Scientist: What surface does the binder cover on this photosynthetic reaction center cytochrome c subunit from Bacteroidota?

The target sequence is MRNLKFLTPVLFLLVLFTSLSSMQSPTAKGEVQKDSLAADRAMHIARVKDVITGKENMPADSVFSNIKIFKGVPAGRILAIMDIGYSQSLGVSCGHCHDTNDFASEIKPEKQITREMWAFAAKTRSMLKDIKGLKSETPMVNCTTCHRGQVKPALSLN

The starting binder, a 91-residue minibinder, is MKDELAEKFQELKEDLEKLIEKLKKSGNPGSEELIKQAEDDIKDLENALEKASKTGDDKEDLERAEDQYDAIEFLYDMLMMAYQQQQQQQQ

This is the structural model for those sequences.
């Protein structure tokens, strides 16, 4: 009977430890995943900044290989487009679209899909400007208009 | 075509200038970085306007200028999104 009394408190403490460990919910994983994406973006952006040091104002197609759109854009501005325009707007890492060991590679089909989405967005912006009755001074459409931080746009209000 | 593109460039520059004014009035700590990015975009537009006024009717040069306009317009939209997110967090 004395040993049972001591085992009961120890078992209770072990159950408490197990319960504390399982209090890490999927919601906490979602927040950690956001922080991991931001760190991943910062790391790859810093690497490319180092590589293009001294070339930031040169046209992108003279600095990067395999540029098919954005050819005249200054190389340094490509980083802002990739960071804010795509990675953050779609809620993805650089590796979602790129082989991060070879950014010029076409091995991932998402690169070509993104170019087609760019053309779609440009056409949509042009059509929006033709709507004359809008009260907005500068009506705009961008990736977040539909995507809102997710690759698959929402199809419902909820 | 060249005149239409120059008009578009000038309009986008004015939009960026208005955004800078809004960011300065907001006083948010993150606005200084957004202002710097908007100023860089204006500098890029000014350079593009100068090139467009000097280049003739070369199709390749016009396509490059249109690509640059589209990219800077996209960057402007993202700065507006960042500004709007700052305003929502203050409510």
């Amino acid at each position: 009977m004395r040993n049972l009394k001591f085992l009961t408190p120890v078992l209770f403490l072990l159950v408490l430890f197990t319960s504390l460990s399982s209090m890490q919910s999927p919601t906490a994983k979602g927040e950690v995943q956001k922080d991991s994406l931001a760190a991943d973006r910062a790391m790859h952006i810093a690497r490319v900044k180092d590589v293009i040091t001294g070339k930031e104002n040169m046209p992108a197609d003279s600095v990067f290989s395999n540029i098919k759109i954005f050819k005249g854009v200054p190389a340094g501005r490509i980083l802002a487009i990739m960071d804010i325009g795509y990675s953050q707007s779609l809620g993805v890492s650089c590796g979602h679209c790129h082989d991060t060991n070879d950014f010029a590679s076409e091995i991932k089909p998402e690169k070509q899909i993104t170019r087609e989405m760019w053309a779609f967005a440009a056409k949509t912006r042009s059509m929006l400007k033709d709507i004359k009755g809008l009260k907005s001074e500068t009506p705009m459409v961008n990736c977040t208009t539909c995507h809102r931080g997710q690759v698959k746009p929402a199809l419902s209000l909820n | 075509m060249k005149d239409e593109l120059a008009e578009k460039f000038q309009e986008l520059k004015e939009d960026l200038e208005k955004l800078i004014e809004k960011l300065k009035k907001s006083g948010n700590p993150g606005s200084e970085e957004l202002i710097k990015q908007a100023e860089d975009d204006i500098k890029d537009l000014e350079n593009a306007l100068e090139k467009a006024s000097k280049t003739g009717d070369d199709k390749e040069d016009l396509e490059r200028a249109e690509d640059q306009y589209d990219a800077i317009e996209f960057l402007y939209d993202m700065l507006m999104m960042a500004y709007q997110q700052q305003q929502q967090q203050q409510q």

Colleague: It covers a patch of helices and loops. The binder's third helix lies across the target's nonpolar Phe70, Val73, Ile81 and Trp118, while its second helix faces the target's Arg77. All structures and binding changes here are computational predictions, not observations.

Scientist: What does the replacement Asp40→Glu do in the binder?

Colleague: It comes out level in the prediction. Asp40 only grazes the target's Arg77, whereas the longer Glu forms a salt bridge. The binder's Asp41 and Asp44 already pair with that arginine, so another acid may be redundant.

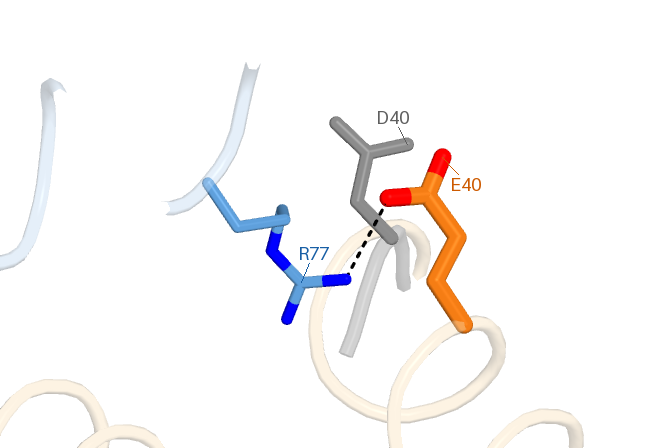
Asp40→Glu beside the target's Arg77, with the old side chain gray, the new one orange and target residues blue. In every panel, a dashed line is a polar contact in that particular model; the text goes by what most predictions agree on, which may be fewer bonds.

Scientist: And Asp40→Asn/Tyr69→Lys/Tyr76→Phe?

Colleague: Predicted binding is essentially unchanged. Asn40 stays marginal to the target's Arg77, and Lys69 gives up tyrosine's faint contact with the target's Lys129. Phe76, lacking the hydroxyl, settles against the target's Met140. The parent sequence stays.

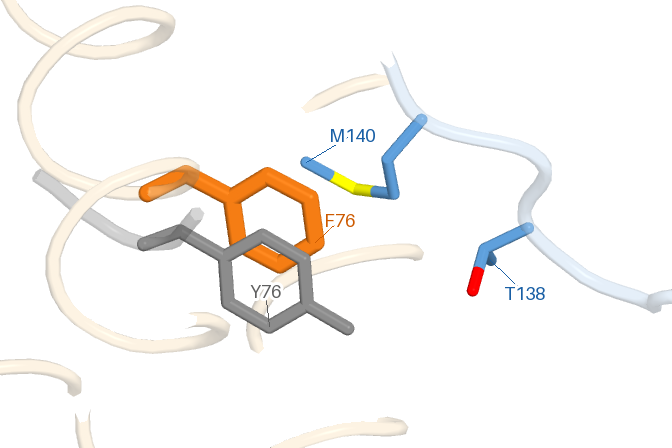
Tyr76→Phe with the target's Thr138 and Met140.

Scientist: What about Glu73→Val?

Colleague: The score is much the same. Glu73 forms salt bridges with the target's Arg125 and Lys129, while Val only rests against Arg125. Nonpolar contact may offset the lost charge pairs.

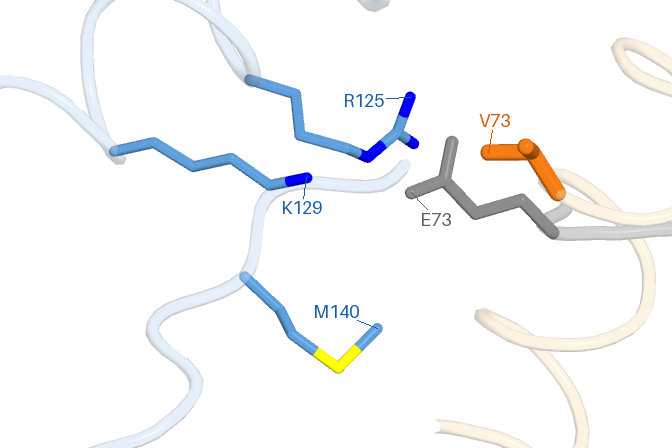
Glu73→Val with the target's Arg125, Lys129 and Met140.

Scientist: How does Met80→Gln fare?

Colleague: It comes out ahead in the prediction and becomes the parent sequence. Met80 has no stable partner, and Gln just brushes the target's Thr138, while the binder's Asp70 loosens from the target's Trp118. A polar side chain may suit this edge, but the contacts explain little.

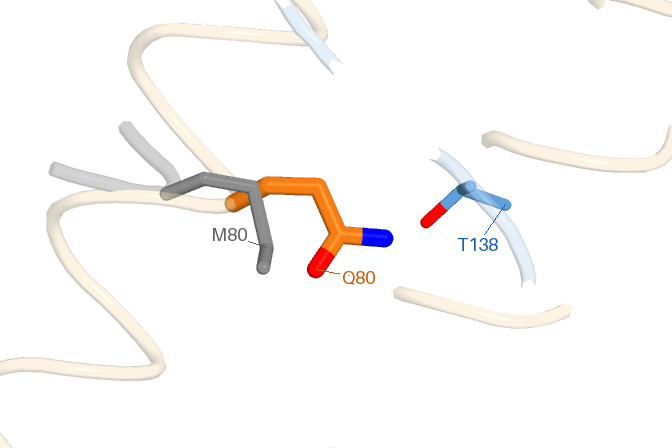
Met80→Gln near the target's Thr138.

Scientist: What follows from Arg64→Val?

Colleague: The prediction hardly moves. Val keeps arginine's contact with the target's Lys71 but loses the salt bridge to its Asp61, which therefore seems dispensable.

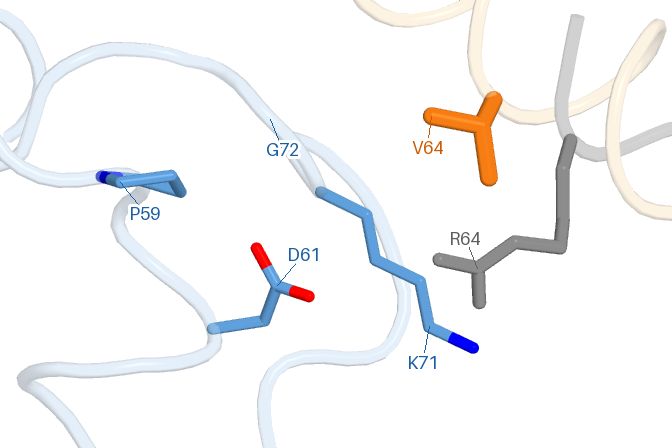
Arg64→Val with the target's Pro59, Asp61, Lys71 and Gly72.

Scientist: Take Asp70→Glu/Phe74→Leu.

Colleague: That candidate is inferior by the score. Glu70, like Asp, scarcely reaches the target's Trp118. Phe74 lies against the target's Gly85, Trp118, Asn142 and Cys143; Leu keeps Trp118 but otherwise turns to Phe70 and Ile81. The binder's Asp44 also loses its salt bridge. Neither replacement can be blamed separately.

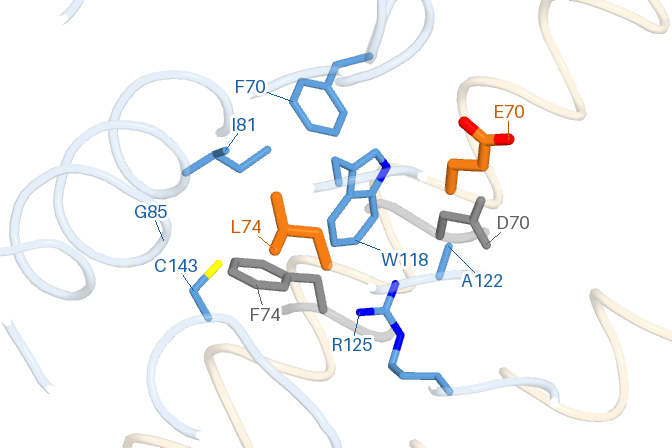
Asp70→Glu/Phe74→Leu with target residues including Phe70, Ile81 and Trp118.

Scientist: And Asp70→Met alone?

Colleague: It is predicted to diminish binding. Met sits against the target's Trp118, which Asp only skims, but the binder's Tyr69 loses a hydrogen bond to the target's Lys129. Perhaps a longer side chain here disturbs its neighbors.

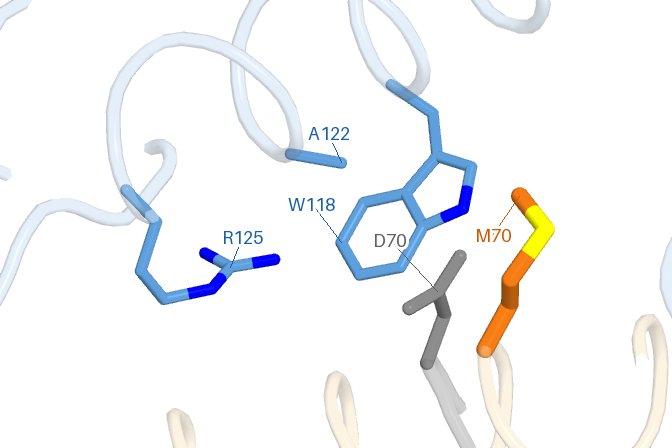
Asp70→Met with the target's Trp118, Ala122 and Arg125.

Scientist: What happens with Asp41→Lys/Gln68→Glu/Phe74→Leu?

Colleague: It falls far behind in the prediction, and no reliable bound arrangement emerges. In the parent sequence, Asp41 pairs with the target's Arg77, Gln68 hydrogen-bonds to its Gly72 backbone, and Phe74 meets its Trp118. Repulsion between Lys41 and that arginine is plausible, but all three replacements could contribute.

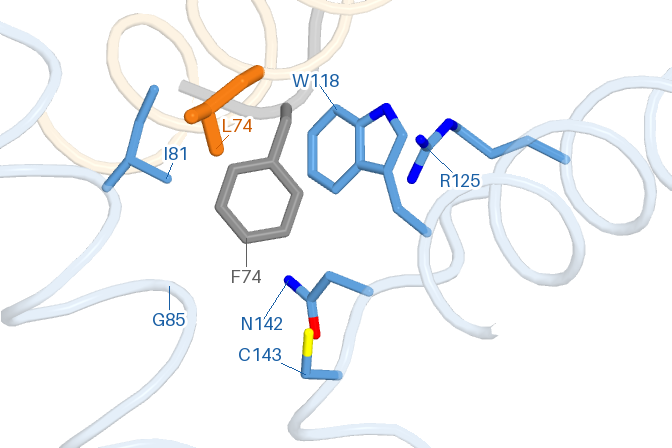
Phe74→Leu with target residues including Ile81, Gly85 and Trp118.

Scientist: How about Glu73→Lys?

Colleague: This is inferior by the score, and its placement on the target is uncertain. Lys puts a positive charge where Glu pairs with the target's Arg125 and Lys129. Since Val is tolerated, repulsion is a likelier cause than the missing salt bridges.

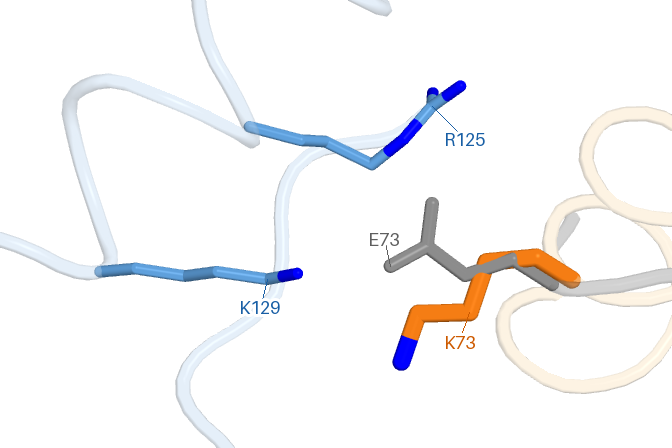
Glu73→Lys with the target's Arg125 and Lys129.

Scientist: What does Phe74→Thr do?

Colleague: It is predicted to boost binding, giving a new parent sequence. Thr trades the ring's contacts around the target's Gly85 and Cys143 for contacts with its Phe70 and Ile81, plus a hydrogen bond to its Trp118. Leu reaches those same residues, so the hydroxyl or smaller size may be what helps. The binder's Leu75 gains contact with the target's Val73, although the binder's Asp44 and Arg64 lose their salt bridges.

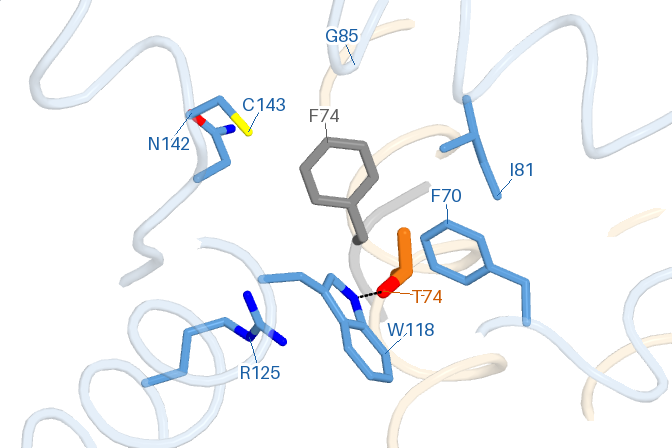
Phe74→Thr with target residues including Phe70, Ile81 and Trp118.

Scientist: And Asp77→Ser/Met78→Tyr?

Colleague: The pair comes out far ahead in the prediction and is carried forward. Ser77 preserves aspartate's contacts with the target's Met140 and Asn142, including the hydrogen bond to the latter. Met78 lies against the target's Ile81 and Gly85; Tyr meets its Ile84, Gly85, Asn142 and Thr144, and hydrogen-bonds to Ser89 and the backbones of Gly85 and Cys143.

The binder shifts, and its Asp44 and Arg64 salt bridges return. A ring tipped with a hydroxyl plausibly suits this partly polar site, though tyrosine's share of the gain is not isolated.

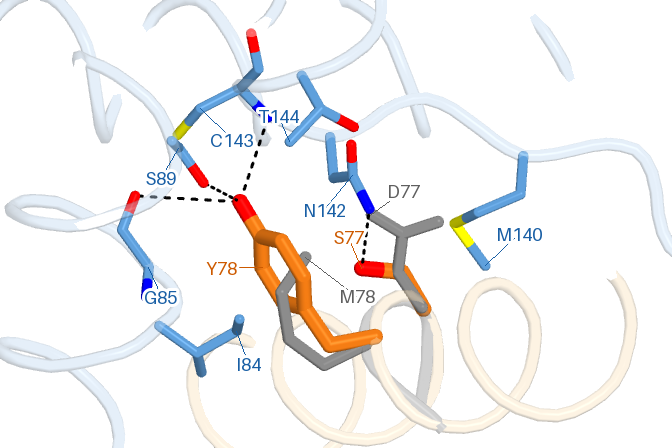
Asp77→Ser/Met78→Tyr, with the old binder laid onto the new pose, near target residues including Gly85, Ser89 and Asn142.

Scientist: Where does Asp67→Asn/Gln68→Val/Tyr76→Phe land?

Colleague: It is superior by the score and takes over as the parent sequence. Asn67 keeps the hydrogen bond to the target's Lys71 backbone but leaves its Phe70. Val68 retains contact with the target's Val73 but not Gly72, and Phe76, like Tyr, rests on the target's Met140. The binder's Asp40 gains a backbone hydrogen bond with the target's Arg77. Less charge and polarity may make burial easier, but no single replacement earns the credit.

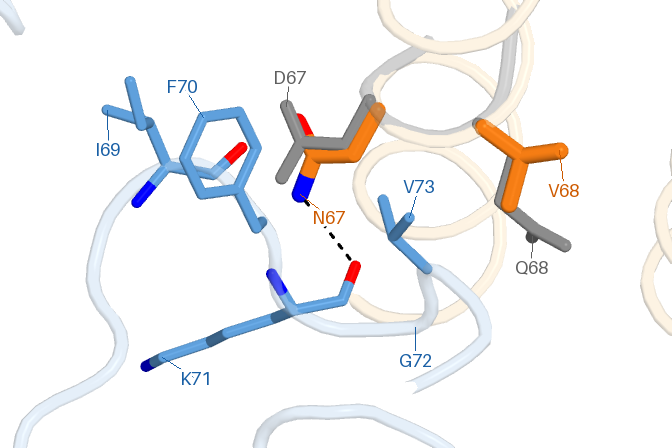
Asp67→Asn/Gln68→Val along the target's loop from Ile69 to Val73.

Scientist: What of Asp41→Arg/Tyr69→Gln/Ala71→Phe?

Colleague: The prediction puts it behind. Arg41 replaces a salt bridge with a like charge beside the target's Arg77, and Gln69 loses tyrosine's hydrogen bond to the target's Lys129. Ala71 touches the target's Val73, while Phe also reaches residues including Phe70, Ile81 and Trp118. Meanwhile the binder's Leu75 loses contact with the target's Arg77 and Ala80. Repulsion, crowding or the missing bond could each outweigh the extra packing.

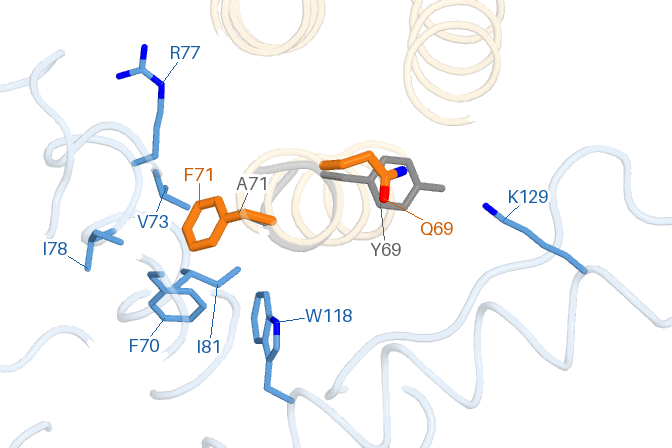
Tyr69→Gln/Ala71→Phe with target residues including Phe70, Val73, Trp118 and Lys129.

Scientist: And Asn67→Leu/Val68→Trp?

Colleague: Together they are predicted to diminish binding. Leu67 touches the target's Ile69 but cannot make asparagine's hydrogen bond to the Lys71 backbone. Trp68 spreads beyond the target's Val73 onto Gly72 and Pro74, while the binder's Asp40 loses its backbone hydrogen bond. This loop may value a polar partner over added bulk.

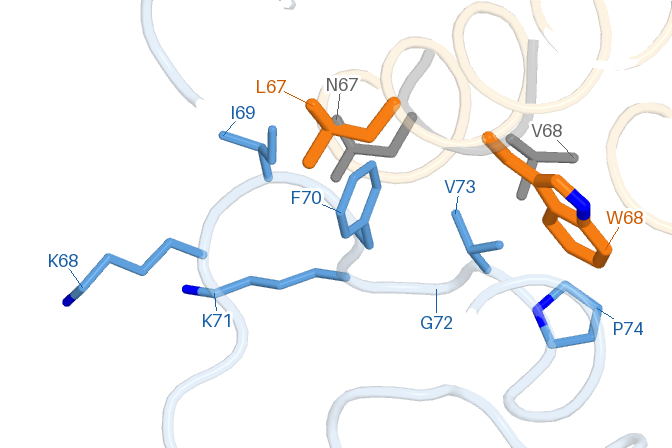
Asn67→Leu/Val68→Trp along the target's loop from Lys68 to Pro74.

Scientist: What does Arg64→Lys change?

Colleague: By the score, it ties with the parent sequence. Lys preserves the salt bridge to the target's Asp61 and the contact with its Gly72, and adds one with its Lys71. As with Val, this position appears permissive.

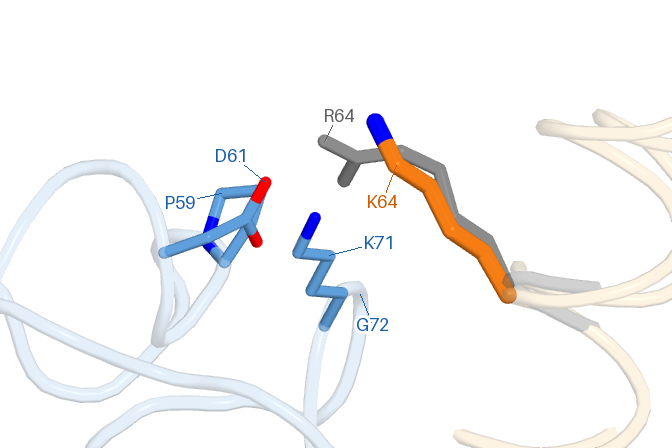
Arg64→Lys with the target's Pro59, Asp61, Lys71 and Gly72.

Scientist: And Gln37→Asn?

Colleague: Predicted binding holds steady, so the parent sequence stays. Both amides are at the fringe of the target's Arg77, so shortening probably costs little.

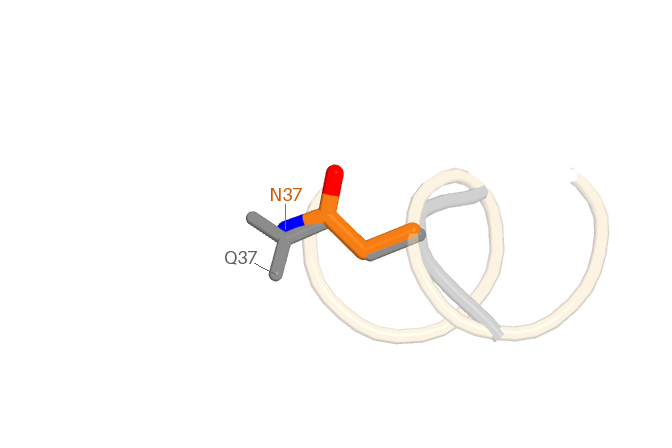
Gln37→Asn, with no target residue close enough to be drawn.

Scientist: Which design is best overall?

Colleague: The one carrying Asp67→Asn/Gln68→Val/Phe74→Thr/Tyr76→Phe/Asp77→Ser/Met78→Tyr/Met80→Gln. It is far superior to the start by the score, with a confidently predicted interface.

Its sequence is MKDELAEKFQELKEDLEKLIEKLKKSGNPGSEELIKQAEDDIKDLENALEKASKTGDDKEDLERAENVYDAIETLFSYLQMAYQQQQQQQQ

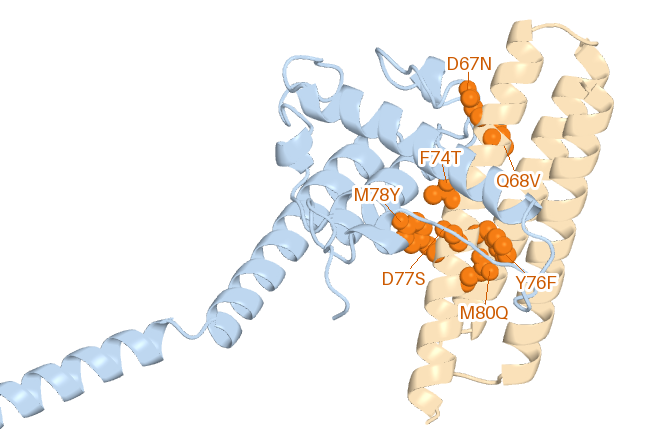
The final complex, with the target pale blue, the binder pale orange and side chains that differ from the start as orange spheres.

Scientist: So what does this target want from a binder?

Colleague: The predictions favor a third helix that mixes packing with hydrogen bonds. Binder position 78 suits tyrosine reaching the target's Ser89 and nearby backbone, alongside serine at 77 facing its Asn142. Position 74 suits a small threonine, which in the final design lies against the target's Trp118 and hydrogen-bonds to its Arg125. Gln80 bonds to the target's Thr138 backbone, and Asn67 to its Lys71 backbone. The binder's Val68, Ala71, Leu75 and Phe76 supply nonpolar contact with the target's Val73, Ile81 and Met140.

The predictions also favor keeping acids at binder positions 41 and 44, facing the target's Arg77, while 37, 40 and 64 tolerate the replacements tried there. They argue against lysine at 73 and methionine at 70. Less certainly, because those replacements come in groups, they discourage positive charge at 41 and large nonpolar side chains at 67, 68 and 71.